# Minibinder mutations against ribosomal protein L29

The target is 50S ribosomal protein L29 from Thermogemmatispora.

Target sequence: MYESEIARLRKRLEDEYEAARRGLTGLAAGAAQHRFITARIRNMERCHKRLAQLVGEERATAIALEVWRAR

Starting binder: NPLIDEMDELAAKLEEAIKTIPESEKPLYEQVFNTLKKFINEAKAAPKVTPMQEVQLVVIGGMARVLIEDAEANQ

The predicted pose of the binder on its target:
Amino acid sequence: MYESEIARLRKRLEDEYEAARRGLTGLAAGAAQHRFITARIRNMERCHKRLAQLVGEERATAIALEVWRAR
Amino acid sequence: NPLIDEMDELAAKLEEAIKTIPESEKPLYEQVFNTLKKFINEAKAAPKVTPMQEVQLVVIGGMARVLIEDAEANQ
């Protein structure tokens, strides 16, 4: 039964998108901005890959697009 | 591909926003712009946009939206 893991991974996609959206305005720490951008992309790719293993690439991509369009 | 069209429009808005921001902020905006353009160009070069390319576009697009909103708020 993967239903709870699918819900958790969807939540992580939402959280990574929100972190990308909000984290740039909060880069007061003088952090390597390149590192922040790269990390957000990599985390999102990792989460999508895990989702795709459970629901297939097409459905996993649809979930990512839903997150984008909701915002 | 509708997502590519959306990202092309976003790239154009971000390019305009870069003209309006302080010089000290331009490196961040330009890095996001360059990454977005790179992903758009890669997606256009392929016969089909892959699922991973769509995810890349979504993530960098979210960053671009925030930067555009911030630039517009400071006008």

All structures and outcomes here are computed predictions, and none has been checked by experiment.

1. What does Gly62Met do to the starting binder? It is expected to help, and this candidate becomes the baseline. Gly62, on the binder's third helix, only grazes target Tyr17, Arg21 and Trp68. Methionine packs against Tyr17 and Trp68, so its flexible, nonpolar side chain probably fills space that glycine leaves empty beside the two rings.

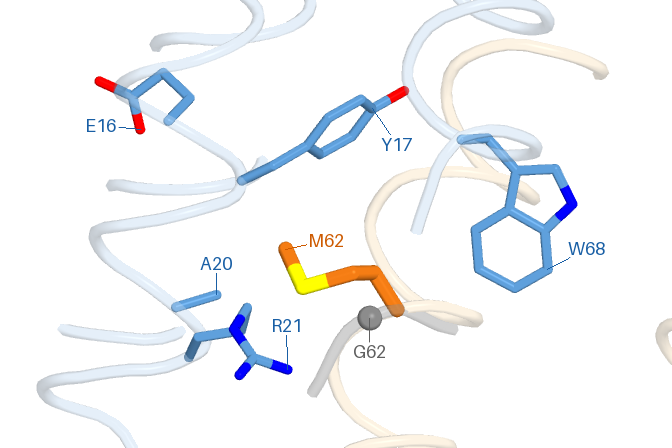
Gly62Met, with the old residue in gray, the new side chain in orange and target residues, including Tyr17, Arg21 and Trp68, in blue. Only one of the repeated predictions is pictured each time, with dashes for its possible hydrogen bonds; the text counts only contacts that most of the models share.

2. How does Glu54Leu + Glu69Gln compare with the baseline? The prediction is about the same, so neither mutation is kept. Binder Leu54 retains glutamate's contact with target Thr61 and adds target Leu65, without evident benefit from the extra nonpolar packing. Binder residue 69 only brushes target Arg21, whether charged or neutral.

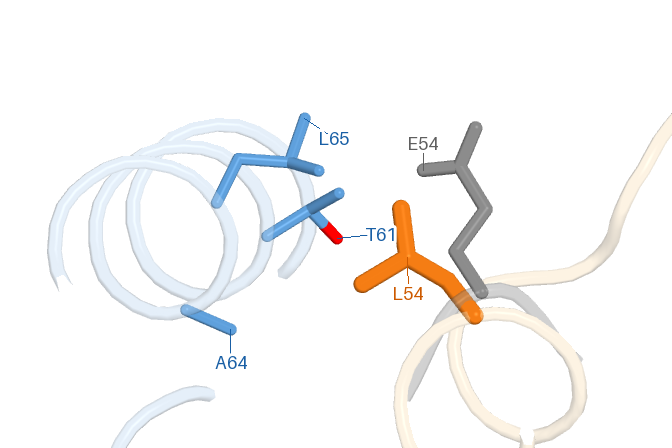
Glu54Leu beside target Thr61, Ala64 and Leu65.

3. What follows from Met62Leu + Met63Leu? A large loss is predicted, and the baseline stands. Binder Leu62 still meets target Tyr17 and Trp68, but residue 63 trades target Leu24 and Arg40 for Ile41, while keeping Ile37. Binder Phe39 also loses target Ile41. Shorter, branched leucine may lack methionine's reach, although either mutation could be responsible.

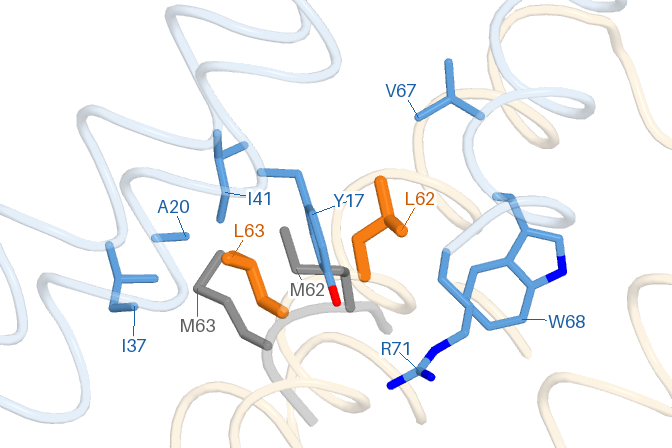
Met62Leu + Met63Leu among target Tyr17, Ile37, Ile41 and Trp68.

4. Does Leu3Glu help or hurt? It is expected to hurt greatly and is dropped. Leu3, on the binder's first helix, rests against target Leu65, whereas the candidate cannot be placed reliably on the target. A likely reason is that a charged carboxylate needs water or polar partners, making it a poor neighbor for leucine.

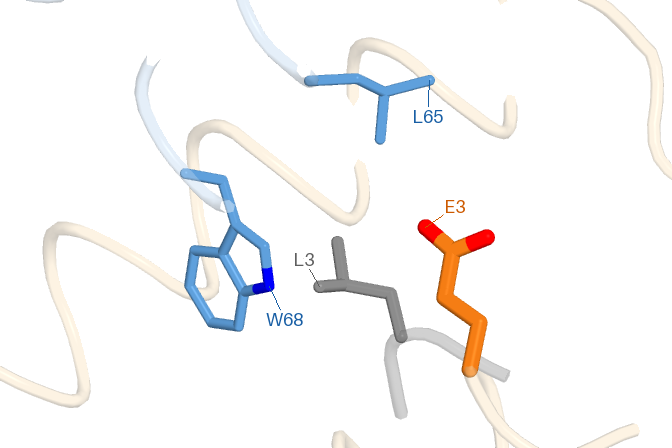
Leu3Glu near target Leu65 and Trp68.

5. How does Met52Tyr + Met63Trp fare? It is strongly disfavored by the calculation and is discarded. In the baseline, binder Met52 lies against target Glu45 and Lys49, and binder Met63 against target Leu24, Ile37 and Arg40. Rigid rings may fit poorly where flexible chains sit, but no dependable bound structure emerges to show which mutation matters.

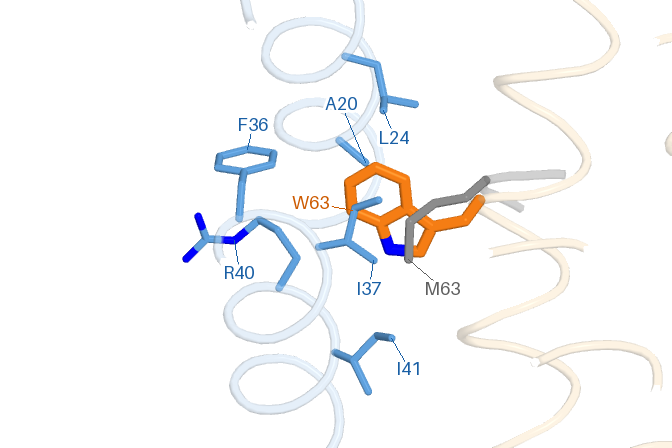
Met63Trp with target Leu24, Phe36, Ile37 and Arg40.

6. What is the effect of Glu54Gln + Val59Ser? It brings a large predicted gain and becomes the baseline. Binder Gln54 touches target Thr61, as glutamate does. Binder Val59 packs against target Arg40, Ile41 and Met44; serine keeps the latter two contacts and hydrogen-bonds to the backbone of Arg40 and Ile41. A small hydroxyl finding partners on the target helix plausibly explains the gain, though this candidate alone cannot separate the mutations.

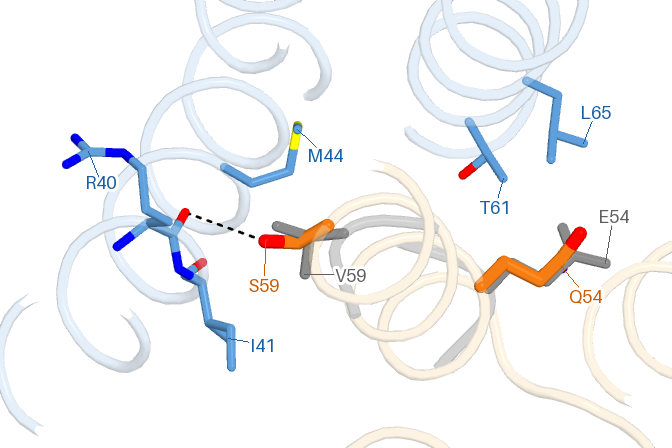
Glu54Gln + Val59Ser with target Arg40, Ile41, Met44 and Thr61.

7. Where does Leu10Val rank? It is computed to be neutral, so leucine stays. Both side chains contact target Trp68, which suggests that this binder position can cover its part of the ring with a somewhat smaller nonpolar group.

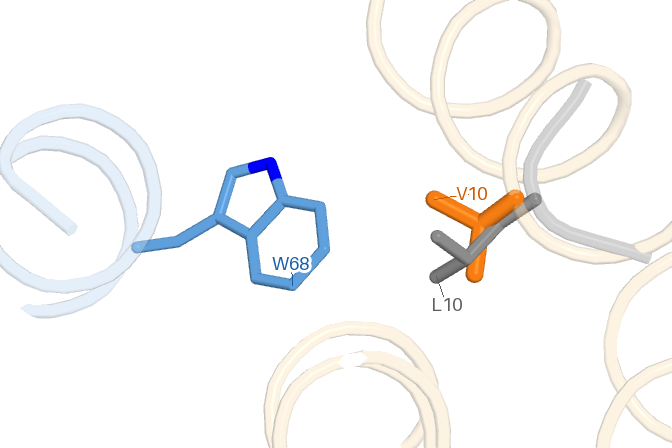
Leu10Val next to target Trp68.

8. What happens with Pro51Gly + Met63Phe? The pair is computed to be highly unfavorable and is set aside. Binder Gly51 replaces proline's packing against target Glu57 with a backbone hydrogen bond. Binder Phe63 adds target Ala20 and Phe36 to methionine's partners. However, binder Leu28 loses target Thr25, and binder Gln31 and Val32 lose target Ile37. The ring may gain its contacts at the expense of the binder's second helix.

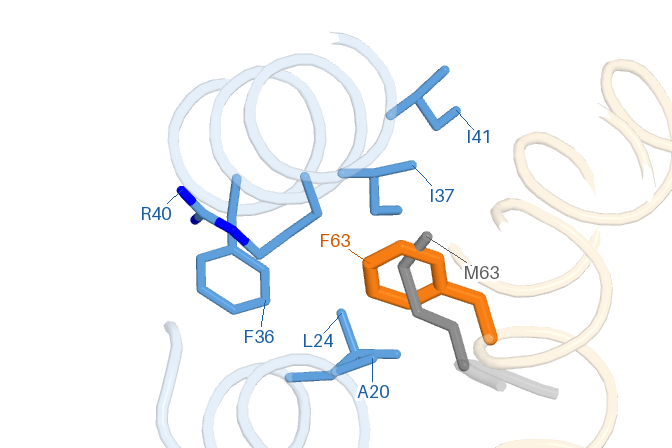
Met63Phe among target Ala20, Leu24, Phe36, Ile37 and Arg40.

9. Does Met63Trp + Arg65Val help or hurt? It is expected to hurt badly, leaving the baseline in place. Binder Trp63 exchanges target Leu24 for Ala20, and the second helix loses the same contacts as in candidate 8. Binder Val65 still touches target Trp68 but lacks arginine's hydrogen bond to that residue's backbone and its packing against target Tyr17. Both added bulk and lost reach could contribute.

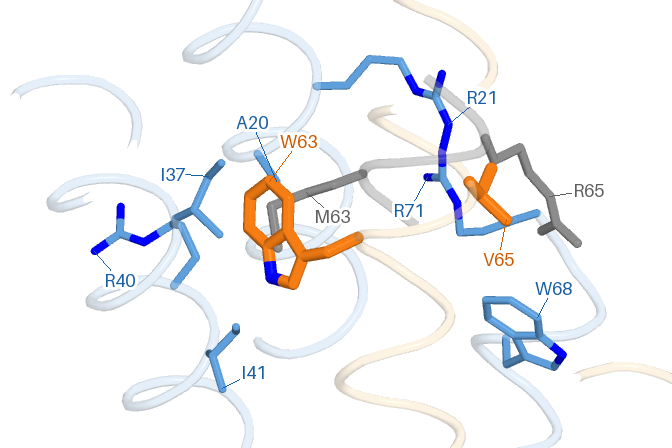
Met63Trp + Arg65Val with target Ala20, Ile37, Arg40 and Trp68.

10. What comes of Pro51His + Val58Lys? The result is a large predicted loss, and neither is retained. Binder Pro51 sits against target Glu57 and binder Val58 against target Trp68, but the candidate has no trustworthy bound arrangement. Burying lysine's charge at a nonpolar site is one possible cause; histidine's role is unresolved.

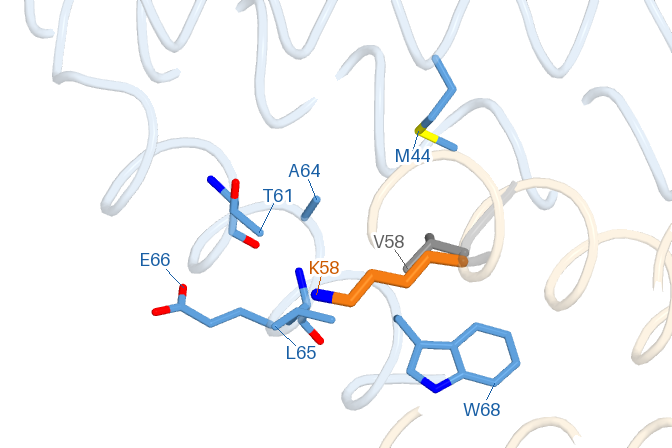
Val58Lys, laid onto the earlier design's pose, near target Met44, Leu65 and Trp68.

11. How does Met63Gln + Val66Ile compare? It is predicted to be roughly level with the baseline, which stays. Binder Gln63 keeps methionine's partners and adds a hydrogen bond to the backbone of target Ile37. Binder Ile66, like valine, meets target Tyr17, Ala20, Arg21 and Leu24. Binder Arg65 and Glu69 lose contacts with target Tyr17, perhaps offsetting the new bond.

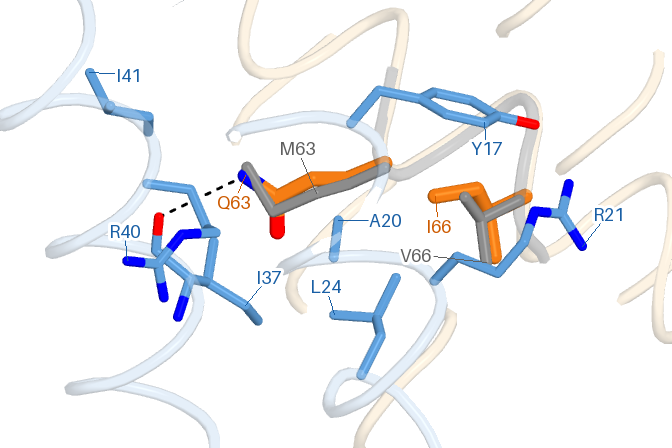
Met63Gln + Val66Ile beside target Tyr17, Leu24, Ile37 and Arg40.

12. What does Pro51Gly + Met63Gln do? It is favored by the calculation and becomes the baseline. Binder Gly51 largely lets go of target Glu57, while its neighbor Met52 gains target His48. Binder Gln63 again preserves methionine's packing and bonds to the backbone of target Ile37. Neither mutation is tested alone, but candidate 8 differs only in having Phe63, so slender, polar glutamine appears to suit this site much better than a ring.

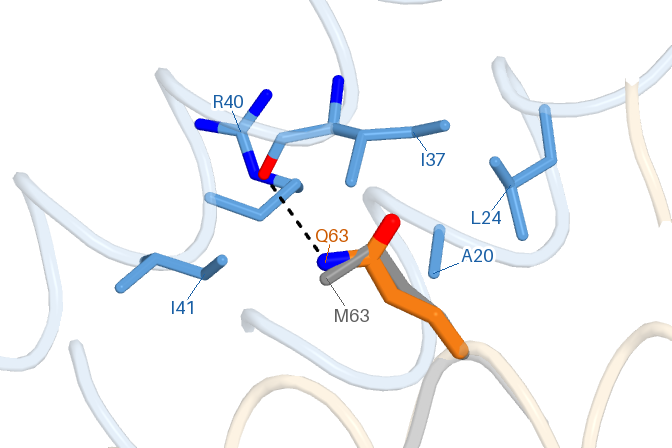
Met63Gln with target Leu24, Ile37 and Arg40.

13. What is the effect of the reversal Gln54Glu? The prediction hardly moves, and glutamine stays. Either side chain lies against target Thr61, so charge seems unimportant here. This points to Val59Ser as the main source of the gain in candidate 6.

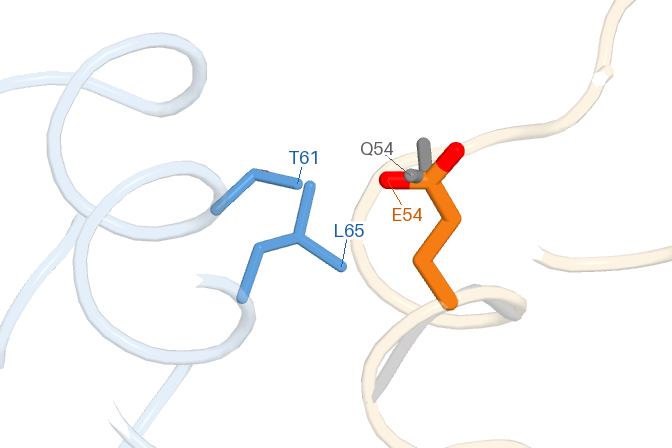
Gln54Glu near target Thr61 and Leu65.

14. How does Phe39Met + Arg65Pro fare? It is computed to be very unfavorable and is not adopted. In the baseline, binder Phe39 contacts target Ile41, while binder Arg65 lies against target Tyr17, Trp68 and Arg71 and bonds to the Trp68 backbone. The candidate yields no reliable complex. Proline cannot supply that bond and may distort the third helix, though losing the phenylalanine ring could also matter.

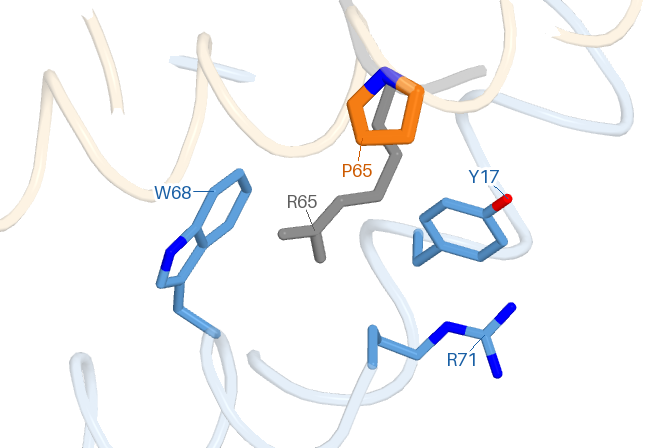
Arg65Pro, laid onto the earlier design's pose, with target Tyr17, Trp68 and Arg71.

15. Where does Gln56Arg + Asp70Glu rank? It is a predicted tie, so the baseline holds. Binder Arg56 replaces glutamine's hydrogen bond to target Glu45 with a salt bridge, and binder residue 70 only skims target Thr25 in either form. The cost of drawing charges out of water may cancel their attraction.

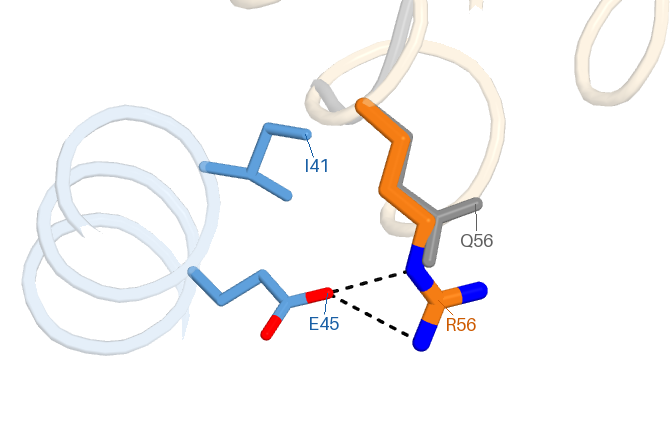
Gln56Arg beside target Ile41 and Glu45.

16. What follows from Gln31Ile + Leu67Tyr? The calculation strongly disfavors the pair, and it is dropped. Binder Gln31 hydrogen-bonds to target Gln33 and touches target Ile37, whereas isoleucine finds no consistent partner. Binder residue 67 leaves target Leu24 to pack and hydrogen-bond with target His34. The new bond apparently fails to repay these losses, but neither mutation can be singled out.

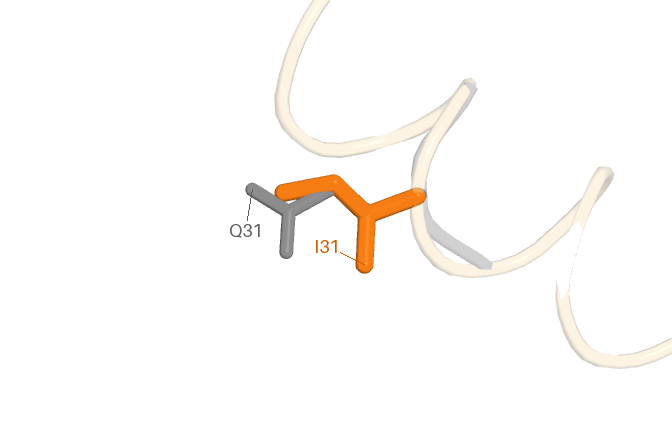
Gln31Ile, with the old binder laid onto the new pose and no target residue close enough to draw.

17. Does Leu28Ile + Val66Ile help or hurt? It is expected to do neither and is not carried forward. Binder residue 28 keeps target Leu24 and Gln33 while swapping Thr25 for Ile37, and binder Ile66 keeps valine's partners. Binder Glu69 trades its hydrogen bond to target Tyr17 for a salt bridge with target Arg21. These similar nonpolar side chains seem to redistribute contacts without net benefit.

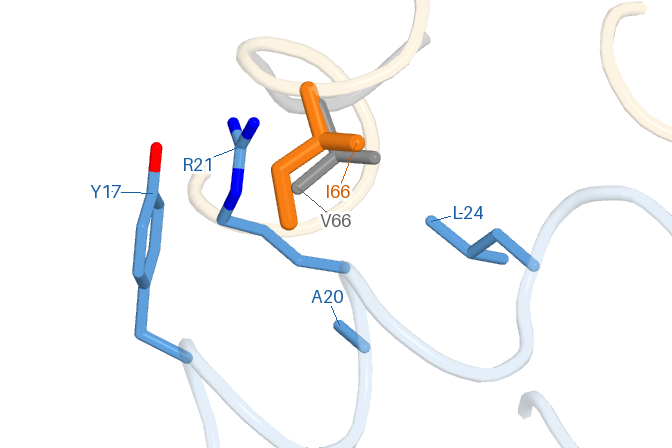
Val66Ile among target Tyr17, Ala20, Arg21 and Leu24.

18. What happens with Gln31Lys? Little change is predicted, and glutamine remains. Lysine gives up the hydrogen bond to target Gln33, but keeps target Ile37 and reaches target His34. That bond therefore looks dispensable when a long side chain maintains the packing.

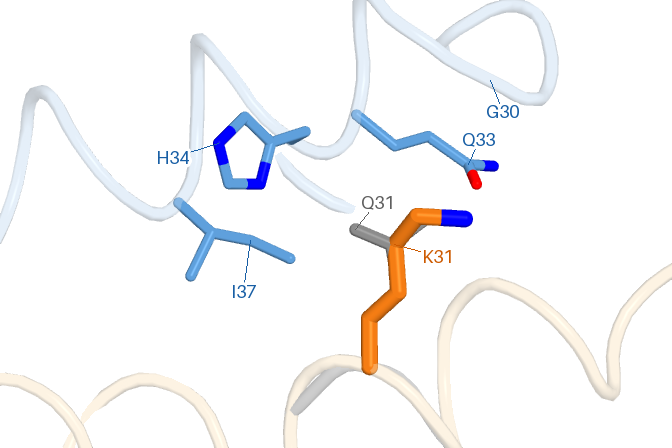
Gln31Lys near target Gln33, His34 and Ile37.

19. What comes of Leu67Lys + Glu69Arg? It gives a large predicted loss and is rejected. Binder Leu67 covers target Leu24 and binder Glu69 hydrogen-bonds to target Tyr17, but the candidate's position on the target is uncertain. Added positive charge may be repelled by target Arg21, and lysine may suit Leu24 poorly.

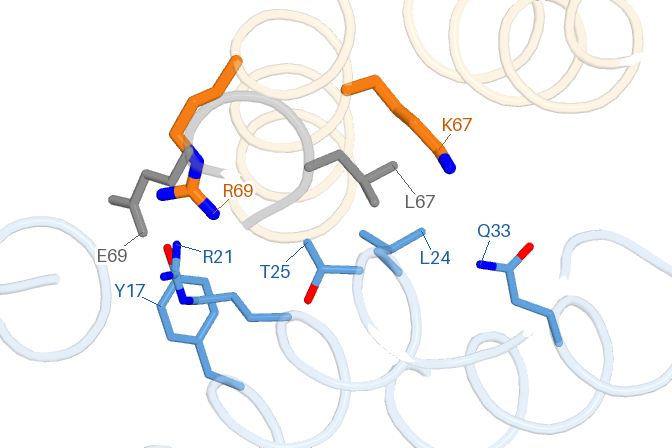
Leu67Lys + Glu69Arg with target Tyr17, Arg21 and Leu24.

The best design overall is candidate 12, which carries Pro51Gly + Glu54Gln + Val59Ser + Gly62Met + Met63Gln. It shows a large predicted gain over the start, and its interface is modelled with confidence.

Final binder: NPLIDEMDELAAKLEEAIKTIPESEKPLYEQVFNTLKKFINEAKAAPKVTGMQQVQLVSIGMQARVLIEDAEANQ

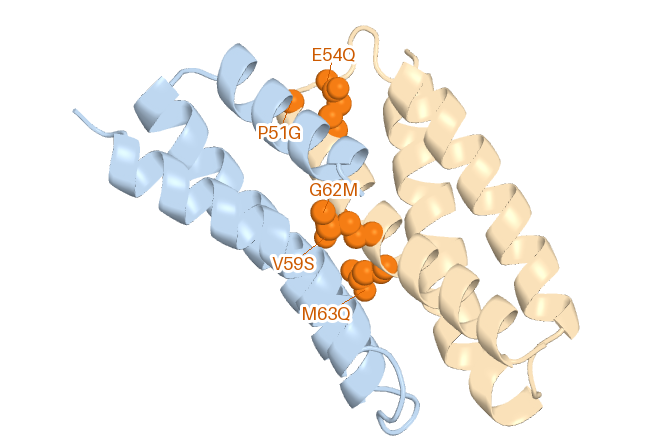
The final complex, with the target pale blue, the binder pale orange and side chains that differ from the start as orange spheres.

The predictions favor an interface carried by the binder's third helix. They prefer methionine at 62 against target Tyr17 and Trp68, and polar side chains that reach the target backbone while still packing: small serine at 59 and slender glutamine at 63, the latter paired with glycine at 51. The favored binder also keeps Arg65 bonded to the target Trp68 backbone, along with nonpolar residues at 3, 39, 58 and 67, facing target Leu65, Ile41, Trp68 and Leu24 respectively.

Binder positions 10, 28 and 66 tolerate similar aliphatic residues, 31 and 56 accept long polar or basic ones, and 54 is permissive. The predictions disfavor glutamate at 3. On the less certain evidence of paired mutations, they also argue against aromatic rings at 63, lysine at 58 or 67, and valine or proline at 65.